A nanobody against an Smr domain protein from Candidatus Dojkabacteria

The binder covered one helix of this Smr domain protein, together with the short strand and loops that precede it. The surface mixed acidic and basic side chains with a few hydrophobic ones. All structures and outcomes described here were computed, not measured.

Target sequence: MNNDHIFPEDSLDFHDQGKLSPYDIEVMTNRFIEDCYIKGFSTIEIITGVGYRSEKGPVVKPLVLKLIKNNQHVKSFKTHPFKGEGSLLIYLKE

Starting nanobody: QVQLQESGGGLVQAGGSLRLSCKASGITSRIRTMTWYRQAPGKERELVALIFNGRPGFTVDSVKGRFTISRDNVQNTVYLEMNNLKPEDTAVYYCNAKLYGSSDNYWGQGTQVTVSS

Predicted starting complex, target first:
Amino acid sequence: MNNDHIFPEDSLDFHDQGKLSPYDIEVMTNRFIEDCYIKGFSTIEIITGVGYRSEKGPVVKPLVLKLIKNNQHVKSFKTHPFKGEGSLLIYLKE
Amino acid sequence: QVQLQESGGGLVQAGGSLRLSCKASGITSRIRTMTWYRQAPGKERELVALIFNGRPGFTVDSVKGRFTISRDNVQNTVYLEMNNLKPEDTAVYYCNAKLYGSSDNYWGQGTQVTVSS
Repeated sequence: MNNDHIFPEDSLDFHDQGKLSPYDIEVMTNRFIEDCYIKGFSTIEIITGVGYRSEKGPVVKPLVLKLIKNNQHVKSFKTHPFKGEGSLLIYLKE
Repeated sequence: QVQLQESGGGLVQAGGSLRLSCKASGITSRIRTMTWYRQAPGKERELVALIFNGRPGFTVDSVKGRFTISRDNVQNTVYLEMNNLKPEDTAVYYCNAKLYGSSDNYWGQGTQVTVSS
């Protein structure tokens, strides 16, 4: 039970995907969460990176946070305690 | 594990079409996501399209309306239909598979797409 809080059953990694529009990030995030929910996973991970770029500022992490906050399948979420600010642990509803 | 073989690349004039194929073998029943990436010389690899198991395919904004990803579960093959090709689409196209519950990615060797002006 307690081990499930930090060991995700699946991960979506936004690193090294090239340039993604907000639409791309939204679709990828929502479909990943729904697929994991349908499969019955309880703990999943989204790797956003730390989000800062010198010229453009952070893009991925703020949008992902907004999406998971408003997602009907998400119970709660937190920064991964060992991977740090670039990784979000997401706990799905039953 | 999983082995991936891309095919269907080649040389085409701008405005033309190509259909890429990615045939998967091995433990294909555990594949969660099939993804097409591309990498042009001197540029970072970028996502082009993906398909989650049991879901409609998704293409990124930059190729939306021109590229379509689809899957044939009988043949364990994922296709990338590329229409209205532009010189900017010139790249090596790679197929990738991610399994349920695995951090590992499986990659094909790539297929070259060259779009002449």

Residues are numbered sequentially along each chain, not by an antibody scheme. At the start, the binder's CDR2 lay along the target helix from Tyr23 to Glu34, CDR1 and CDR3 converged on the target's Asp10, and framework residues met its Gln17, Ser21 and Asp24. This design was the first lead, and every edit was made to the binder.

1. With F58A + L99K, the binder was predicted to bind far less readily than the current lead. Its Phe58 had rested on the target's Tyr23, Asp24, Val27 and Met28, while Leu99 only grazed Asp10. The variant had no reliable pose. Loss of the ring was the likelier cause, though the edits were not separated.

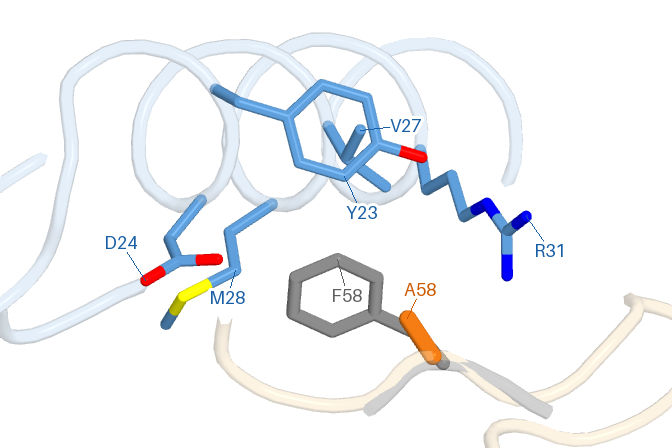
F58A laid onto the earlier pose near target Tyr23, Val27 and Met28, with the old side chain gray, the new one orange and target residues blue. Only one of the repeated predictions is pictured each time, with dashes for its possible hydrogen bonds; the text counts only contacts that most of the models share.

2. G57D + F58L came out as probably much looser than the current lead, and could not be placed with confidence. The binder's Gly57 had made a backbone hydrogen bond to the target's Arg31. Aspartate may have crowded that close approach, or leucine may have replaced the flat ring poorly.

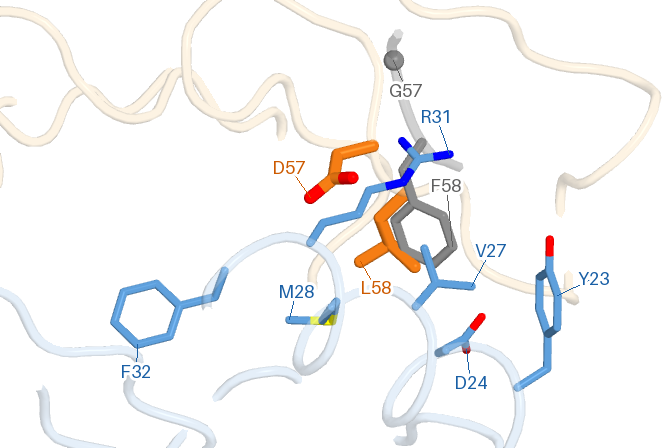
G57D + F58L superposed on the earlier pose, with target Asp24, Met28, Arg31 and Phe32.

3. R55K + L99V impaired predicted binding. The binder's Arg55 had formed a salt bridge with the target's Glu34, and Leu99 contributed little contact. Lysine kept the charge and valine stayed hydrophobic, but with no dependable pose the loss went unexplained.

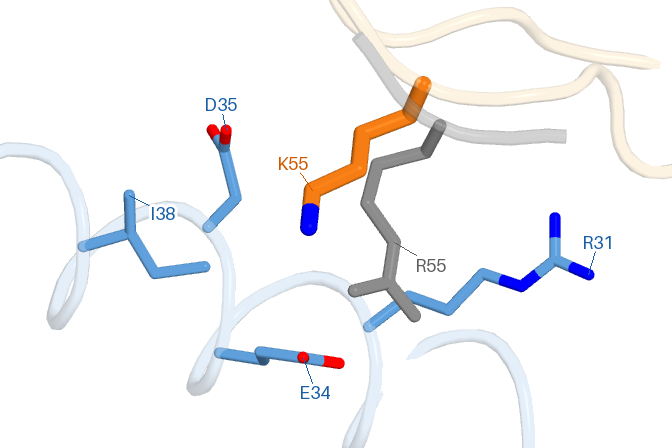
R55K beside target Arg31, Glu34, Asp35 and Ile38.

4. The N53E + G101N form was expected to grip the target far less tightly. The binder's Asn53 had only brushed the target's Asp35 and Lys39, and Gly101 had brushed Glu9 and Asp10. No convincing complex emerged, and such light contacts did not account for so large a drop.

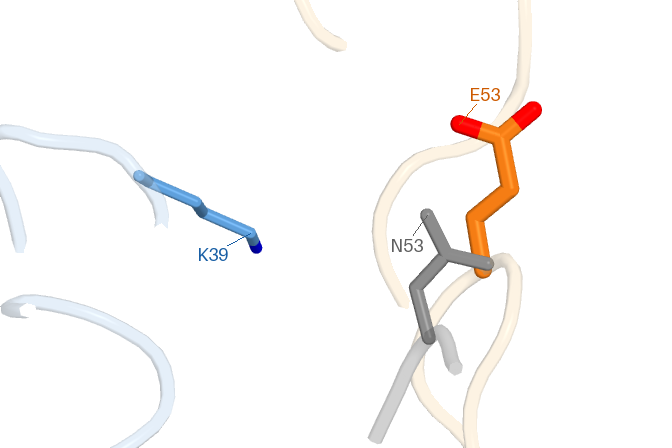
N53E next to target Lys39.

5. The binder bearing Y100P + G101N was predicted to stick much worse than the current lead, and its placement was uncertain. Its Tyr100 had lain against the target's Lys39 and Phe41. Proline removed that aromatic surface and may have bent CDR3, but G101N, shared with the previous design, was also a suspect.

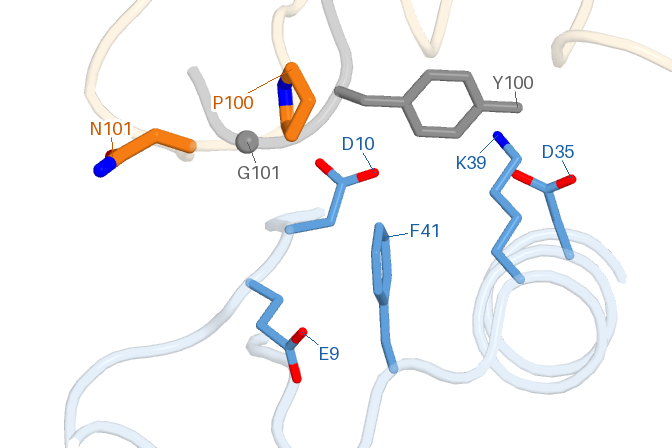
Y100P + G101N among target Glu9, Asp10, Lys39 and Phe41.

6. G101K alone was computed to be unfavorable. A lysine near the target's Glu9 and Asp10 looked complementary, yet the binder no longer docked convincingly. Charge matching was apparently not enough in this background.

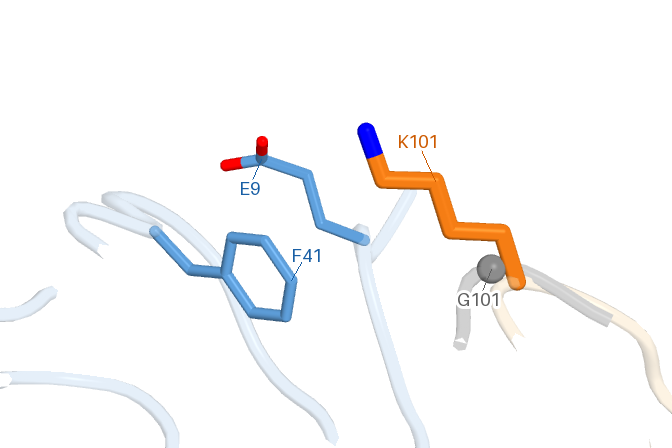
G101K near target Glu9 and Phe41.

7. With P56S + K98D, the modelled binder engaged the target far less readily and had no settled pose. Its Pro56 had hydrogen-bonded through the backbone to the target's Arg31, and Lys98 had paired with Asp10. Turning that attraction into repulsion plausibly hurt, though serine could also have loosened CDR2.

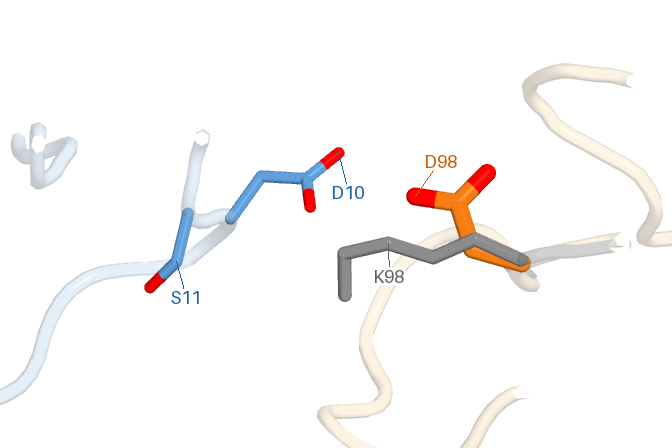
K98D overlaid on the earlier pose, facing target Asp10 and Ser11.

8. R32H + K98S was probably far looser than the current lead. The binder's Arg32 had packed against the target's Asp10 and Phe32 and hydrogen-bonded to the Ser11 backbone. Like Lys98, it had formed a salt bridge with Asp10. The pose became unreliable, perhaps because that aspartate lost both positive partners together.

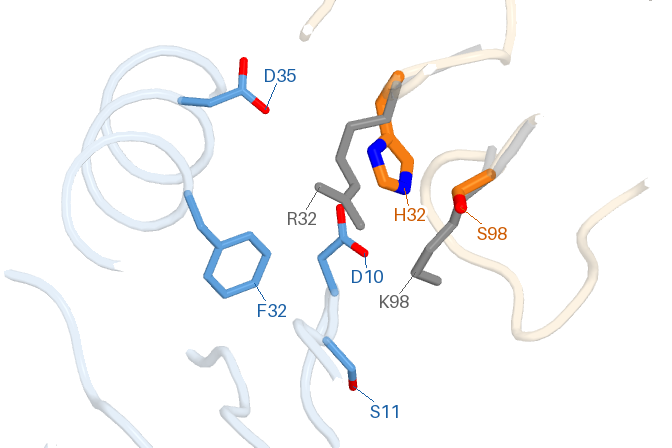
R32H + K98S set on the earlier pose, with target Asp10, Ser11, Phe32 and Asp35.

9. R32T + F58W sharply weakened predicted binding and left no trustworthy pose. Threonine shortened the binder's reach toward the target's Asp10, while tryptophan may have been too bulky for the site over Val27 and Met28. Neither edit could be blamed individually.

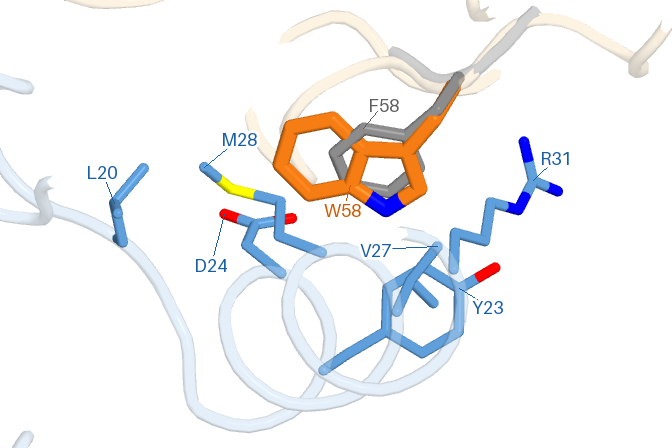
F58W placed on the earlier pose, near target Leu20, Tyr23, Val27 and Met28.

10. The R32S + R55V form was predicted to grip far more tightly, and it became the current lead. The binder's Ser32 kept just a hydrogen bond to the target's Asp10. Val55 gave up the salt bridge to Glu34 and instead packed against Arg31, Glu34 and Asp35. The binder's Asn53 also settled on Lys39, its Gly54 backbone bonded to Asp35, and Tyr100 reached Asp10, although Asp61 left the target's Ser21. Neither arginine was therefore essential. Shorter side chains may have let the loops sit closer, but the credit belonged to the pair.

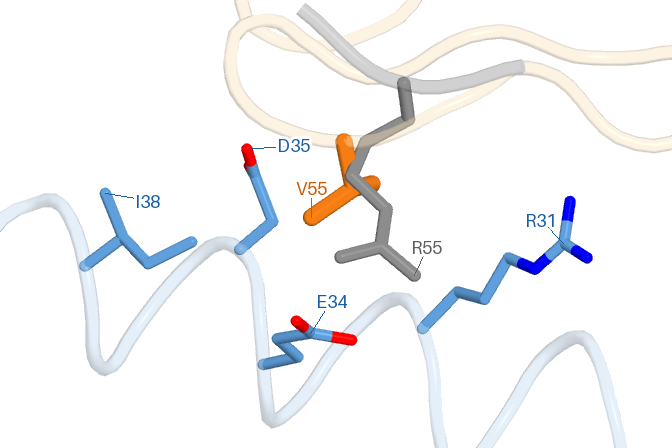
R55V against target Arg31, Glu34, Asp35 and Ile38.

11. Bearing F58P, the binder was expected to stick far worse than the current lead, and no clear pose remained. Its Phe58 had been covering the target's Asp24, Val27 and Met28. This edit isolated the position, suggesting that the ring, the backbone shape there, or both mattered.

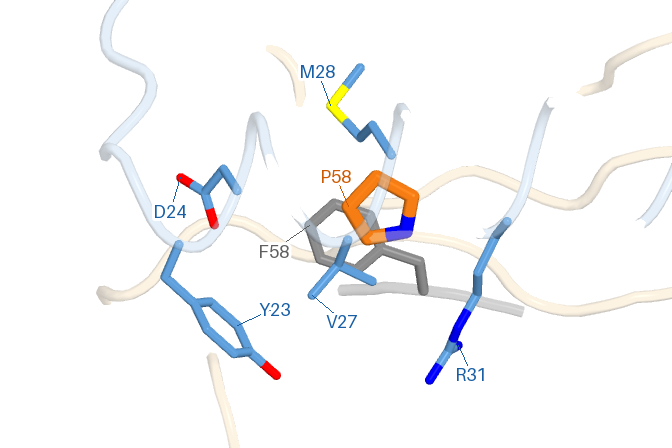
F58P mapped onto the earlier pose, with target Asp24, Val27 and Met28.

12. N53P + G101R was favorable in the prediction, and both edits were carried forward. The binder's Pro53 packed on the target's Lys39 as asparagine had. Arg101 kept the backbone hydrogen bond that Gly101 had by then formed with the target's Glu9, and added packing and a salt bridge to it. The binder's Leu47 also regained contact with Met28. The salt bridge was a tempting explanation, but lysine at 101 had fared poorly in the starting background, and proline might have helped by stiffening CDR2.

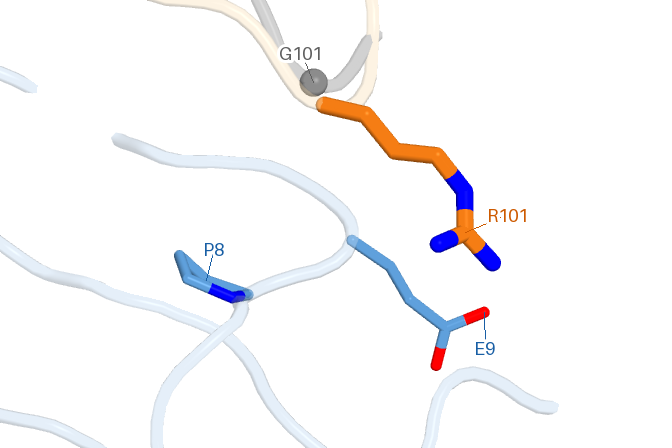
G101R alongside target Pro8 and Glu9.

13. With S32V + P53L, the binder was predicted to bind less readily. Its Val32 could not keep serine's hydrogen bond and barely reached the target's Asp10 and Lys39. Leu53 still packed on Lys39 and added a backbone bond to Asp35. Meanwhile, the binder's Lys98 lost a hydrogen bond to Ser11, and Tyr100 lost its Asp10 packing and its bond to Lys39. The polar contacts around Asp10 seemed to suffer, though losing proline may have contributed.

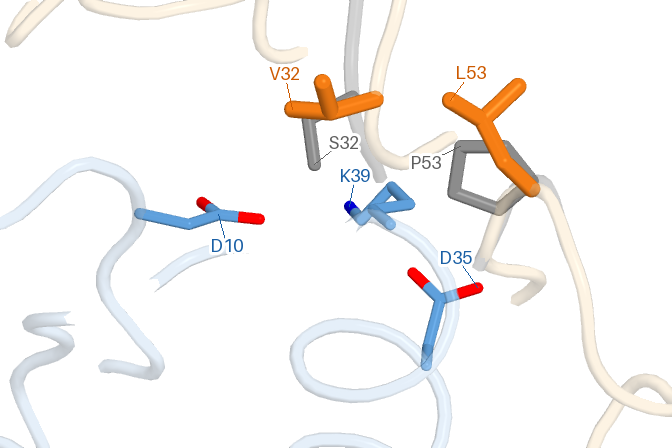
S32V + P53L with target Asp10, Asp35 and Lys39.

14. F58H was probably tighter than the current lead, and took its place. The binder's His58 kept the packing on the target's Asp24, Val27 and Met28, reached Tyr23, and hydrogen-bonded to Asp24. The binder's Asp61 returned to Ser21, though close to the like charge of Asp24. Asp61 and Lys64 lost contact with the target's Tyr23, and Leu47 with Met28. Histidine likely suited this partly greasy, partly acidic patch by offering a compact flat ring with a polar edge.

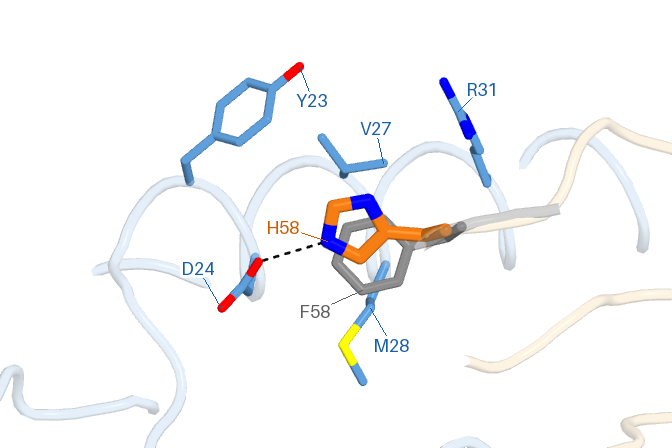
F58H over target Tyr23, Asp24, Val27 and Met28.

15. P56E + R101E left predicted binding about the same, and was not kept. The binder's Glu56 traded a backbone hydrogen bond for packing and a salt bridge with the target's Arg31. Glu101 kept the backbone bond and packing with Glu9, but now faced it with a like charge. Either a gain offset a loss, or neither charge mattered much.

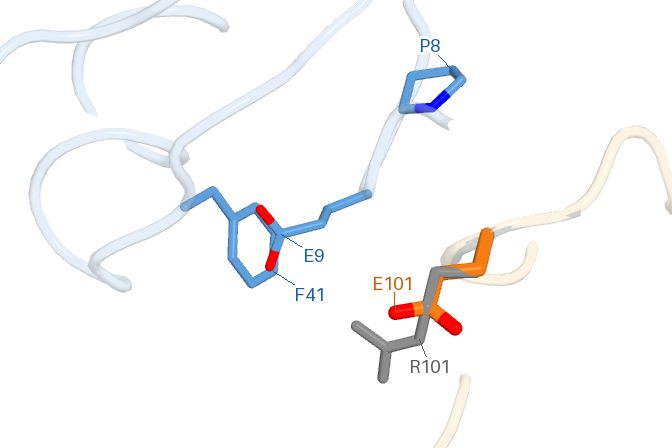
R101E near target Pro8, Glu9 and Phe41.

16. The V55H form was computed to grip far less tightly than the current lead. The binder's His55 touched the same target residues as valine, Arg31, Glu34 and Asp35, but its neighbors lost their hold. Phe52 left the target's Leu12, Pro53 left Lys39, and Gly54 lost its bond to Asp35. The binder's Tyr100 gained a hydrogen bond to Asp35, while its Glu44 came near the like-charged Asp16. The larger ring probably propped CDR2 away from the helix.

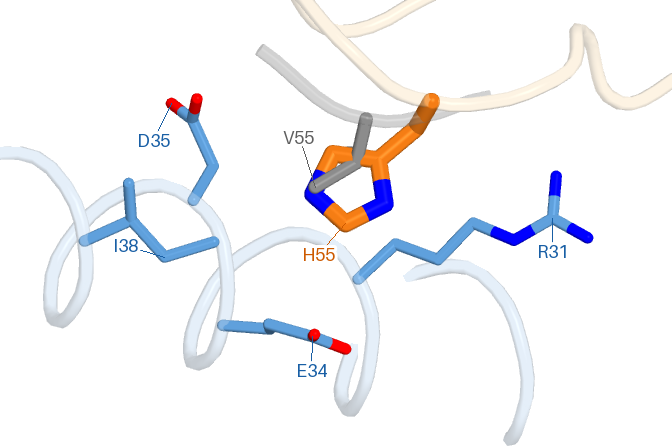
V55H beside target Arg31, Glu34, Asp35 and Ile38.

17. The binder bearing G54R was predicted to stick about as well as the current lead, which stayed in place. Its Arg54 retained the backbone bond to the target's Asp35 and added packing on Asp35, Ile38 and Lys39. The binder's Tyr100 gained a hydrogen bond to Lys39 as Pro53 lost contact with it. There was apparently room for a long side chain, but no net benefit.

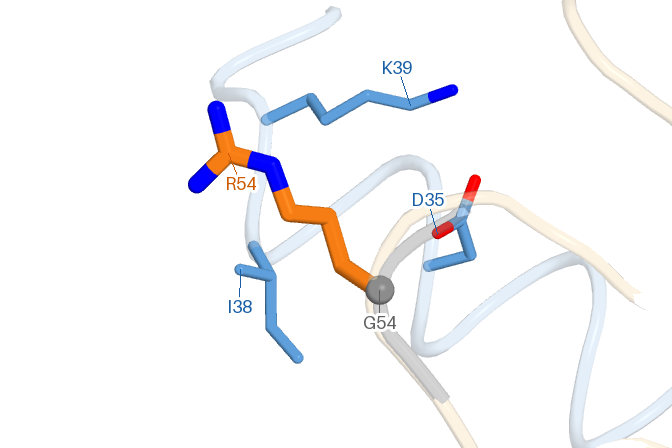
G54R reaching target Asp35, Ile38 and Lys39.

The best design overall was design 14, carrying R32S + N53P + R55V + F58H + G101R. It was predicted to bind far better than the start, with a confidently modelled interface.

Final nanobody: QVQLQESGGGLVQAGGSLRLSCKASGITSRISTMTWYRQAPGKERELVALIFPGVPGHTVDSVKGRFTISRDNVQNTVYLEMNNLKPEDTAVYYCNAKLYRSSDNYWGQGTQVTVSS

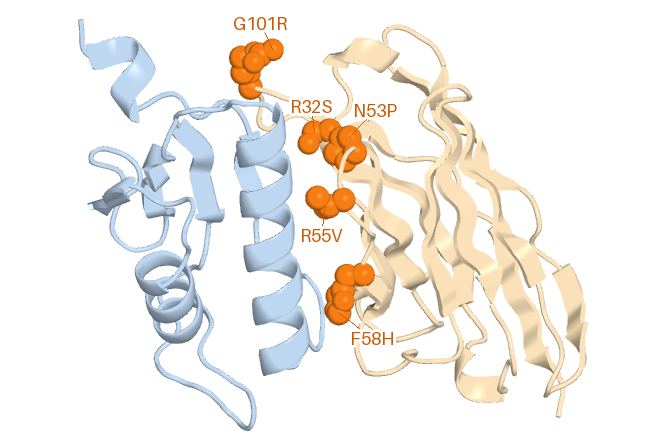
The whole final complex, with the target pale blue, the binder pale orange and side chains that differ from the start as orange spheres.

The predictions favored a CDR2 that lay close along the target helix. That meant a modest flat ring at binder position 58, best a histidine able to bond to the target's Asp24, and a compact hydrophobic valine at 55. Around them, the binder's Phe52 packed on the target's Leu12, Arg31, Phe32 and Asp35, Pro53 met Lys39, and the backbone at 54, 56 and 57 bonded to Asp35 and Arg31.

At the target's Asp10, the favored arrangement was a small hydrogen-bonding serine at binder position 32 and a positive lysine at 98, with the aromatic Tyr100 extending to the target's Lys39 and Phe41. The binder's Arg101 fitted against Glu9, though its charge was never shown to be necessary. The framework contacts were never edited.

The predictions argued most directly against proline at 58 and a bulkier ring at 55, and against lysine at 101 in the starting background. Paired edits also cast doubt on removing Lys98 or Tyr100 and on making position 32 hydrophobic. Overall, close fit appeared to count for more than additional salt bridges.